Biochemist: The site on this target, an IPExxxVDY family protein from Salinimicrobium, mixes aromatic rings with positively charged side chains. How can an 82-residue minibinder cover the greasy surfaces while accommodating the charges?

The target sequence is: MPAHKLVLDEVFEEAYKLIAIHCSVEEYKLAFLLNKHLNLRLARSPKDIDFHIKGTHVLFALYKFEDQFKDCDYYLVSNISKAEDLSTANPNSLFGERERTIRKSYLLPEFKNVDFFLKIEEETGGVSEKLLLERIKEIPQVSMAYSIDQEQIKSKENLIFD

The starting binder is: SPRYTPAYRKYKPIVDKLLGMLDEYDADAAREYLLEKLGFDEEDVEKMMDALYYVHAQDGEGKEEVEVEVVELARELRERNQ

Structure prediction before any mutation:
Amino acid sequence: MPAHKLVLDEVFEEAYKLIAIHCSVEEYKLAFLLNKHLNLRLARSPKDIDFHIKGTHVLFALYKFEDQFKDCDYYLVSNISKAEDLSTANPNSLFGERERTIRKSYLLPEFKNVDFFLKIEEETGGVSEKLLLERIKEIPQVSMAYSIDQEQIKSKENLIFD
Amino acid sequence: SPRYTPAYRKYKPIVDKLLGMLDEYDADAAREYLLEKLGFDEEDVEKMMDALYYVHAQDGEGKEEVEVEVVELARELRERNQ
Repeated sequence: MPAHKLVLDEVFEEAYKLIAIHCSVEEYKLAFLLNKHLNLRLARSPKDIDFHIKGTHVLFALYKFEDQFKDCDYYLVSNISKAEDLSTANPNSLFGERERTIRKSYLLPEFKNVDFFLKIEEETGGVSEKLLLERIKEIPQVSMAYSIDQEQIKSKENLIFD
Repeated sequence: SPRYTPAYRKYKPIVDKLLGMLDEYDADAAREYLLEKLGFDEEDVEKMMDALYYVHAQDGEGKEEVEVEVVELARELRERNQ
């Protein structure tokens, strides 16, 4: 019955704002810069986002700030998880060099060029996305920032942060 | 425990002062302190700033464990630059 599919789509269309950020600094430095320029208090969540893909845990750093004054939550997340894959190493090679590969996994694979997402969940709609984008673009280390329309997101289930 | 060594006691207040500058979002003050008061070269300043950003973004109980490593880094870089 198609009713189950429609219920899932309706849940993932709940109102939130999603901002893509292109920035080559590490997530903890971007959190500092966003806190400074947007007056936030992003802090690293004690639990990373943990995806279980083909028997492997893929972890994404998550930074969270609950703004009780505005009744909104801010989430900064890396789009890219990097893991060193030593399984391709040949320890018996006579010439001895180990091959090191970096396996990349993406939180939203449809947006592989994006470094970070800022997700804003709000109950009352008081946050100005335009103002946030203007302030984010003023950060020298940010090369690009823009709003992502929810209709462009295919992997919406990956944005449910508990 | 590294927290009770004379070296840790010497460098912990320095790291606390630098983190205080980041609490006020004054990363330039932290860099200037590392350059001028501690005598770090530019490469070591950026290593130390990266560590300070990392611990500044931590919360709760995990922060103290990371601070021990940052204090040890400050000691190593200071003694290397003498």

Structural biologist: The starting binder has no reliably predicted position on the target. All structures and binding effects here are computed, not measured.

Biochemist: Each round is compared with the working design, the best so far. What does the replacement Y25F do?

Structural biologist: It ranks better and becomes the working design. The binder now has a defined placement, with Phe25, in a loop, resting against the target's Phe32, Asn35 and Lys36. Removing the hydroxyl may suit a ring lying against nonpolar atoms, though there are no dependable Tyr25 contacts to compare.

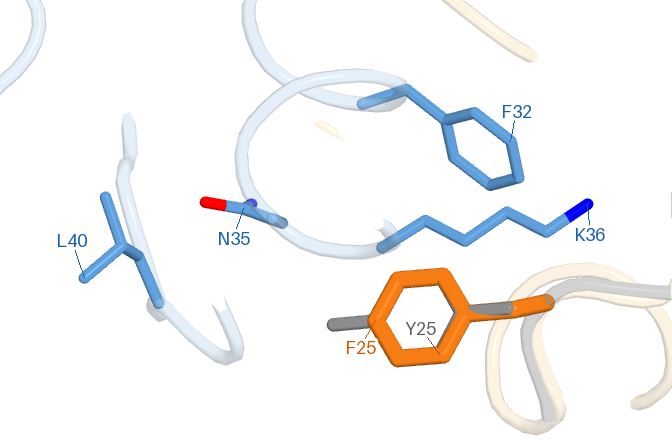
Y25F near the target's Phe32, Asn35, Lys36 and Leu40, with the old side chain gray, the new one orange and target residues blue. Throughout, dashed lines are the polar contacts of just the one model drawn; the text follows the consensus of the predictions, so the two can differ.

Biochemist: What about Q58K, in another binder loop?

Structural biologist: It ranks about the same, so Gln58 stays. Glutamine lies against the target's Arg44, whereas lysine only grazes it, perhaps because both are positive. The binder's Asp50 also loses its hydrogen bond to the target's Tyr28, without an evident cost overall.

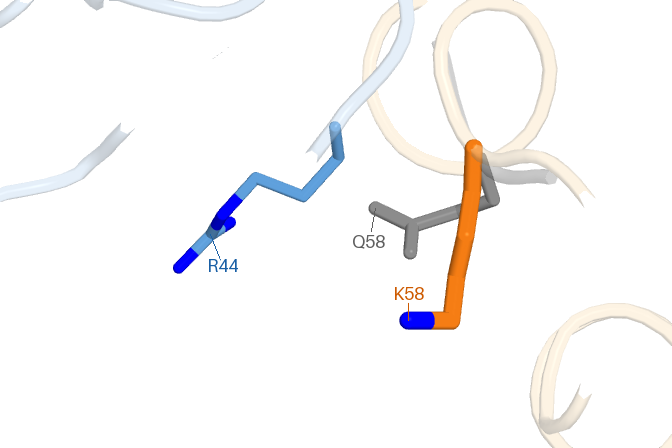
Q58K beside the target's Arg44.

Biochemist: And Y53M, in the binder's third helix?

Structural biologist: That ranks far worse and is dropped. Tyr53 fits against the target's Tyr28, Lys29 and Phe32, but with methionine the binder cannot be placed reliably. A flexible chain probably substitutes poorly for a broad ring among aromatic neighbours.

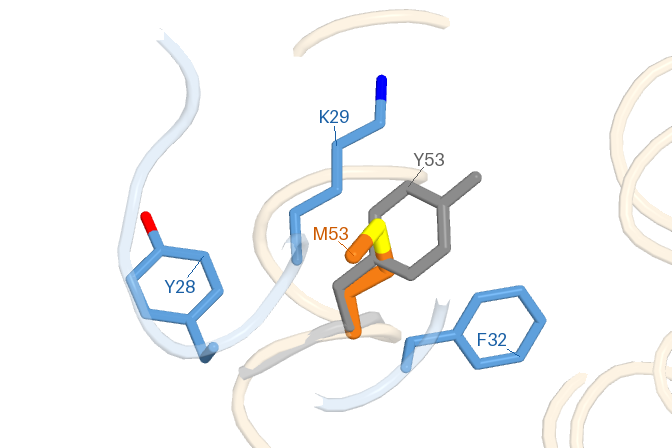
Y53M overlaid on the earlier pose, with the target's Tyr28, Lys29 and Phe32.

Biochemist: Suppose F25M, D50E and H56F come together.

Structural biologist: The combination is expected to hurt, and none is kept. It alters the binder's Phe25, its Asp50, which hydrogen-bonds to the target's Tyr28, and its His56, which leans on the target's Phe32. The placement becomes uncertain, and we cannot tell which replacement is responsible.

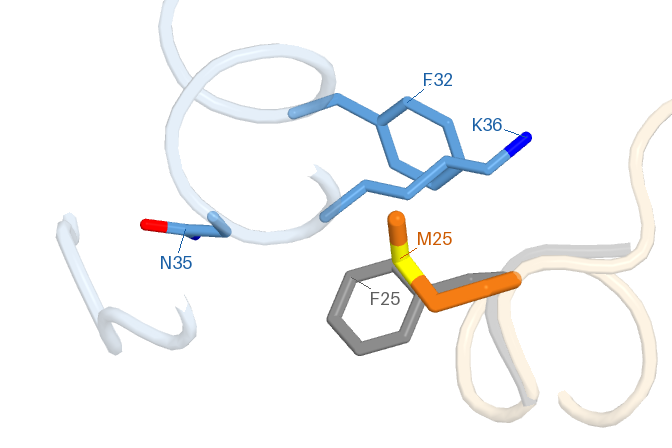
F25M overlaid on the earlier pose, with the target's Phe32, Asn35 and Lys36.

Biochemist: How does A27K fare, in the second helix?

Structural biologist: It is predicted to bind far more weakly, so alanine stays. Ala27 just brushes the target's Phe32, and the lysine variant has no dependable docking. A long positive side chain may fit badly near that ring and the target's Lys29.

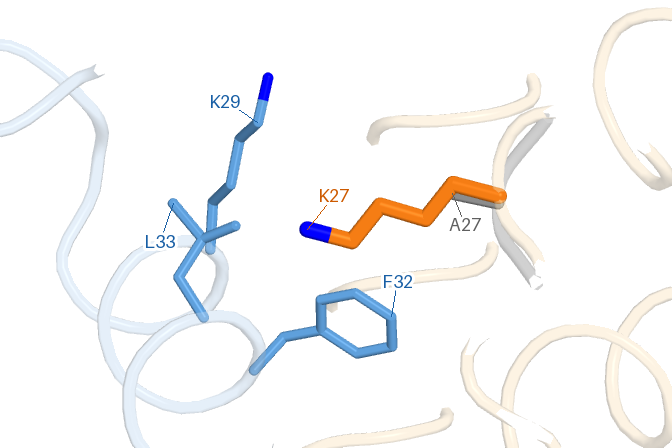
A27K overlaid on the earlier pose, with the target's Lys29, Phe32 and Leu33.

Biochemist: What happens with L22Y, in the first helix?

Structural biologist: It ranks far worse and is discarded. The binder's Leu22 sits against the target's Phe32, while tyrosine leaves the arrangement unresolved. The larger, rigid ring and its polar tip plausibly disrupt a space that suits leucine.

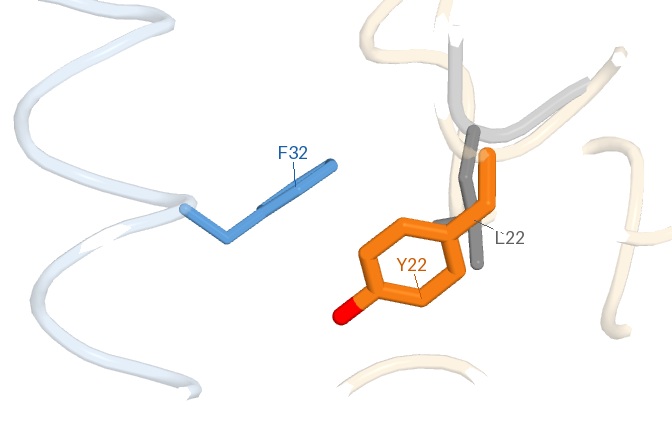
L22Y overlaid on the earlier pose, with the target's Phe32.

Biochemist: Take D50E, Y54F and A57G together.

Structural biologist: They are expected to hurt greatly and are not retained. The binder's Asp50 and Tyr54 both meet the target's Tyr28, while its Ala57 touches the target's Tyr63 and forms a backbone-to-backbone hydrogen bond with Arg44. The variant has no trustworthy placement. A longer acid, a missing hydroxyl or a helix loosened by glycine could each contribute.

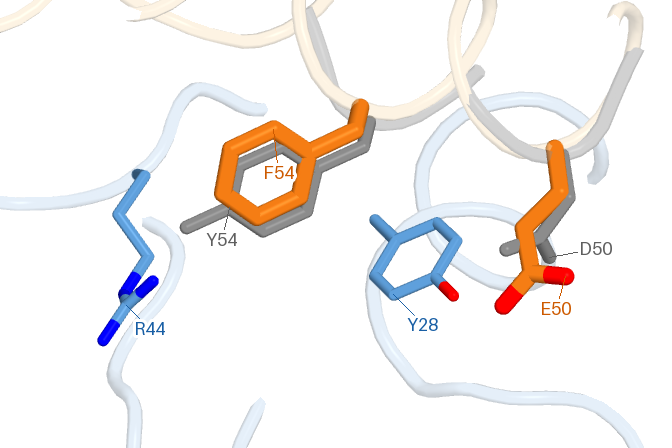
Y54F and D50E overlaid on the earlier pose, with the target's Tyr28 and Arg44.

Biochemist: And A27M with A57T and Q58Y?

Structural biologist: This set ranks far worse, leaving the working design unchanged. All these binder residues grow: position 27 beside the target's Phe32, 57 beside Tyr63 and 58 beside Arg44. No clear complex emerges. Threonine's branching is often awkward in a helix, but its effect is not isolated here.

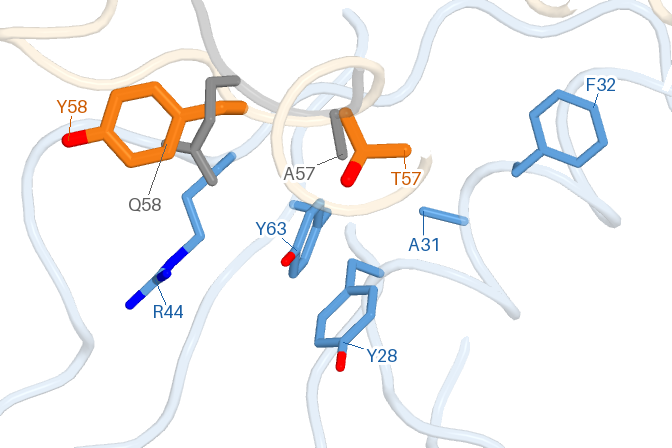
A57T and Q58Y overlaid on the earlier pose, with the target's Tyr28, Ala31, Phe32, Arg44 and Tyr63.

Biochemist: What does Y53H do?

Structural biologist: Predicted binding is much weaker, so Tyr53 stays. Its contacts with the target's Tyr28, Lys29 and Phe32 give way to an uncertain placement. Histidine is aromatic but smaller and more polar, which suggests that having a ring is not enough.

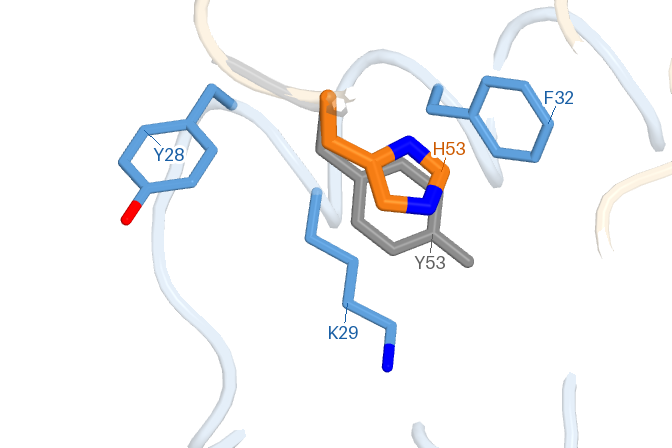
Y53H overlaid on the earlier pose, with the target's Tyr28, Lys29 and Phe32.

Biochemist: How about E32R, in the binder's second helix?

Structural biologist: The ranking is essentially unchanged, and the binder keeps Glu32. Neither side chain consistently reaches the target, which may be why reversing the charge matters so little.

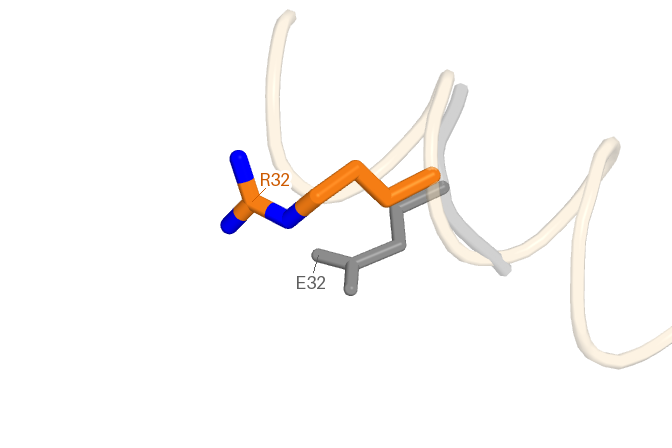
E32R, with no target residue close enough to draw.

Biochemist: What comes of A57W?

Structural biologist: It is expected to hurt severely and is set aside. The binder's Ala57 holds its methyl against the target's Tyr63 and its backbone against Arg44. With tryptophan, the docking is undetermined. Where the backbones come this close, there is probably too little room for a double ring.

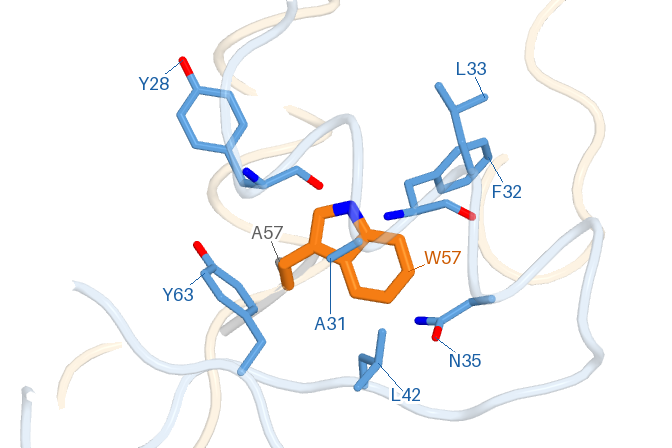
A57W overlaid on the earlier pose, with the target's Tyr28, Ala31, Phe32, Leu33, Asn35, Leu42 and Tyr63.

Biochemist: And Q58F?

Structural biologist: This is predicted to bind far more tightly, and Phe58 joins Phe25 in the working design. Like glutamine, it lies against the target's Arg44, so the gain may come from the kind of contact. An aromatic face can stack against arginine's flat, positive end, which lysine cannot do in the same way. Tyrosine could too, but its poor result came with other replacements and cannot be judged separately.

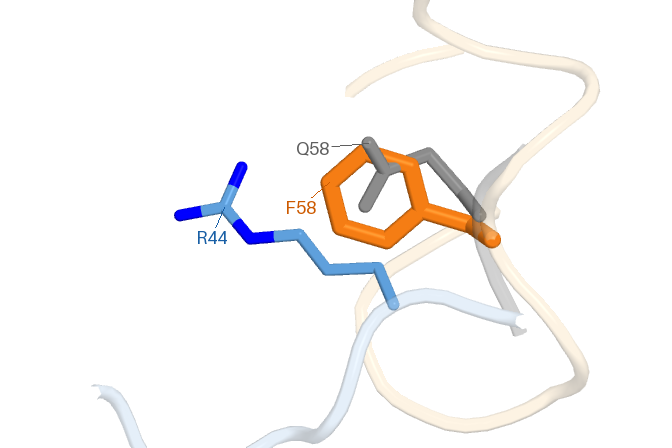
Q58F beside the target's Arg44.

Biochemist: What is the result of A57L?

Structural biologist: It ranks far worse, so Ala57 remains. Leucine preserves the contact with the target's Tyr63 and the backbone bond to Arg44, and also reaches the target's Tyr28 and Ala31. Those contacts do not explain the drop by themselves. Crowding is a reasonable inference, as with tryptophan: touching more need not mean fitting better.

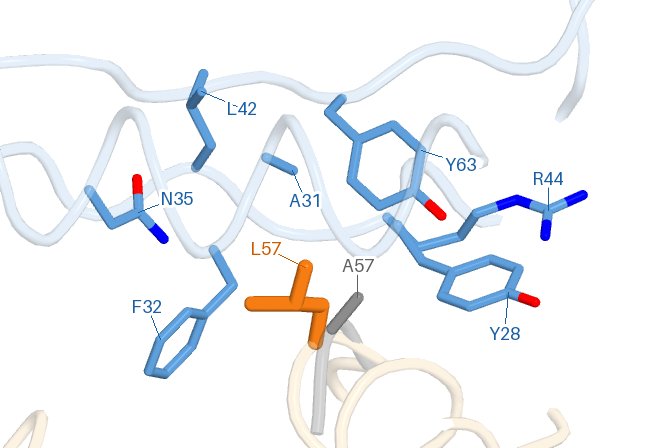
A57L among the target's Tyr28, Ala31, Phe32, Asn35, Leu42, Arg44 and Tyr63.

Biochemist: What does Y53M do now that the binder carries Phe58?

Structural biologist: Again it ranks far worse and is dropped. This time the complex is defined: methionine touches the target's Tyr28 and Phe32 but loses tyrosine's contact with Lys29. The binder's Asp50 gives up its hydrogen bond and packing with Tyr28 for a salt bridge to Lys29, and the binder's Arg31 is no longer close to that lysine. These seemingly favorable charge changes apparently cannot make up for the lost fit.

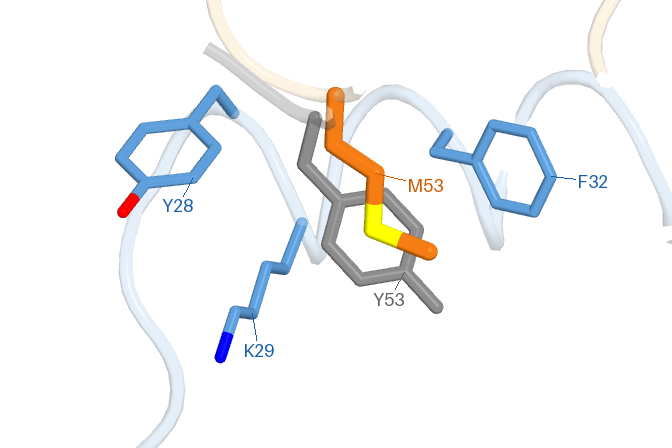
Y53M beside the target's Tyr28, Lys29 and Phe32.

Biochemist: And V45Q, in the third helix?

Structural biologist: It is expected to help and enters the working design. Neither valine nor glutamine makes a lasting contact with the target, so the interface offers no explanation. Glutamine generally suits a helix better than valine and might steady the binder itself.

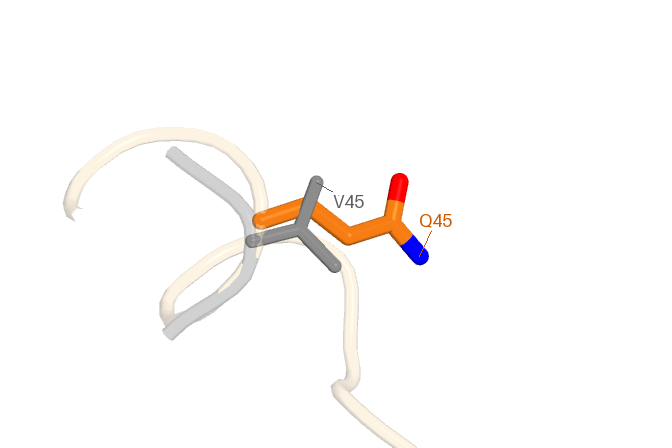
V45Q, with no target residue close enough to draw.

Biochemist: What about L34I, in the second helix?

Structural biologist: Predicted binding is weaker, so leucine stays for this round. Neither side chain consistently touches the target, yet the binder's Asp50 loses its hydrogen bond to the target's Tyr28. Internal packing may shift, although losing that bond had no evident cost with Q58K, so it is an incomplete explanation.

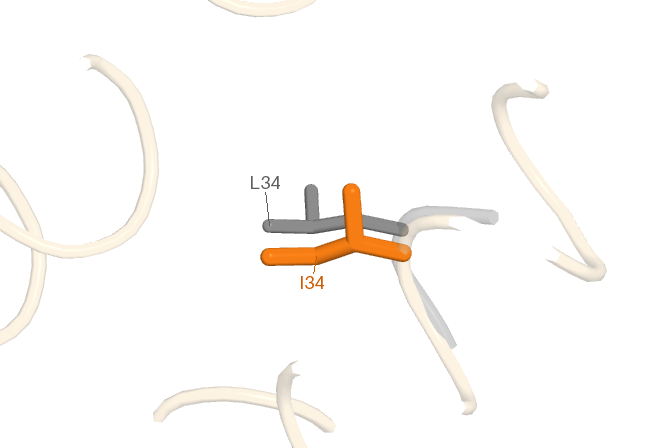
L34I, with no target residue close enough to draw.

Biochemist: Suppose R31E, L34I and R78K are combined.

Structural biologist: Together they rank better, and all are kept. The binder's Arg31 sits near the target's Lys29, positive against positive. Glu31 removes that pairing without forming a persistent contact of its own, and the binder's Ala27 now settles against the target's Phe32. Positions 34 and 78, the latter in the fourth helix, have no regular target partner before or after. Relief of repulsion is plausible, but neither R31E nor R78K appears alone, and L34I by itself ranks worse.

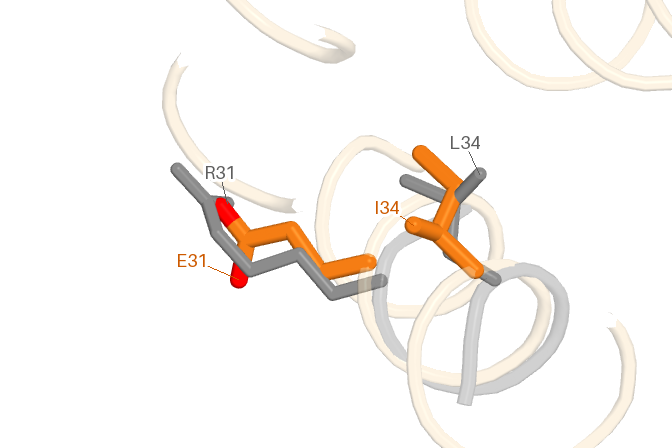
R31E and L34I, with no target residue close enough to draw.

Biochemist: How does Y53S fare?

Structural biologist: It is predicted to bind far more weakly, and tyrosine is retained. Serine offers a hydroxyl but no ring to span the target's Tyr28, Lys29 and Phe32, and the binder's placement becomes unreliable. As with methionine and histidine, the likely loss is tyrosine's broad surface.

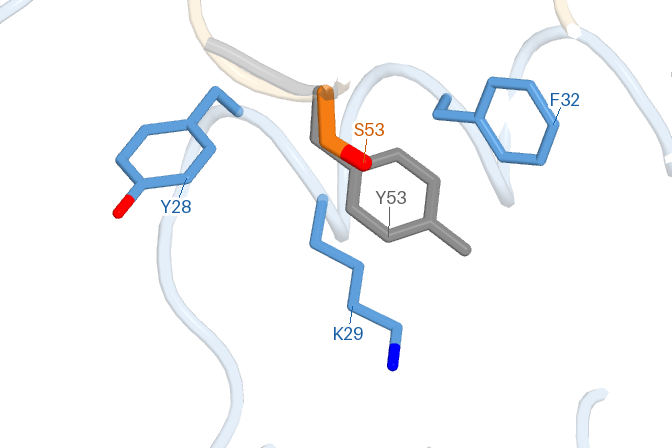
Y53S overlaid on the earlier pose, with the target's Tyr28, Lys29 and Phe32.

Biochemist: Which design is best overall?

Structural biologist: The one carrying Y25F, R31E, L34I, V45Q, Q58F and R78K. It ranks far better than the start, and its interface is predicted with confidence.

Its sequence is: SPRYTPAYRKYKPIVDKLLGMLDEFDADAAEEYILEKLGFDEEDQEKMMDALYYVHAFDGEGKEEVEVEVVELARELKERNQ

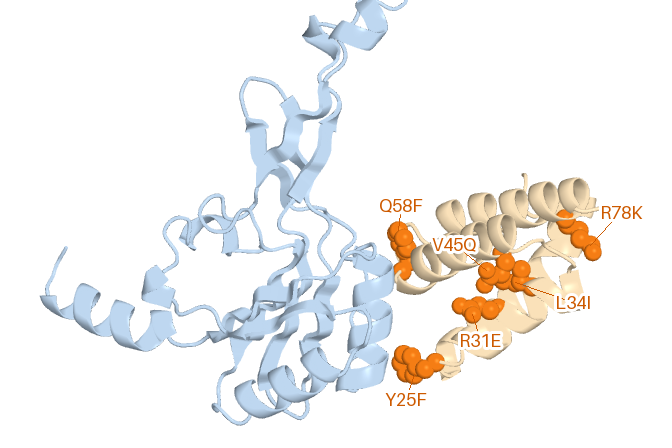
The whole final complex, with the target pale blue, the binder pale orange and side chains that differ from the start shown as orange spheres.

Biochemist: So what does this target want from a binder?

Structural biologist: The predictions favor surrounding the target's Phe32 with the binder's Leu22, Phe25, Ala27, Tyr53 and His56. Phenylalanine suits position 25, where it also covers the target's Asn35 and Lys36. Tyrosine outranks every alternative tried at 53, and leucine at 22 and alanine at 27 are preferred to the larger residues tried.

The target's Tyr28 is met by the binder's Tyr53, Tyr54 and hydrogen-bonding Asp50. The target's Arg44 hydrogen-bonds with Tyr54 and the backbone of Ala57, and is best partnered by phenylalanine at 58. Nearby, the binder's Glu61 rests on the target's Pro46. The preferences at binder positions 50, 54 and 56 are less certain, since they change only in combinations, and 61 is untested.

The predictions argue against bulk at binder position 57, where alanine fits against the target's Tyr63, against giving up Tyr53, and more tentatively against positive charge near the target's Lys29. They favor well-fitted rings with small residues where space looks tight, and they suggest judging replacements away from the interface in combination as well as alone.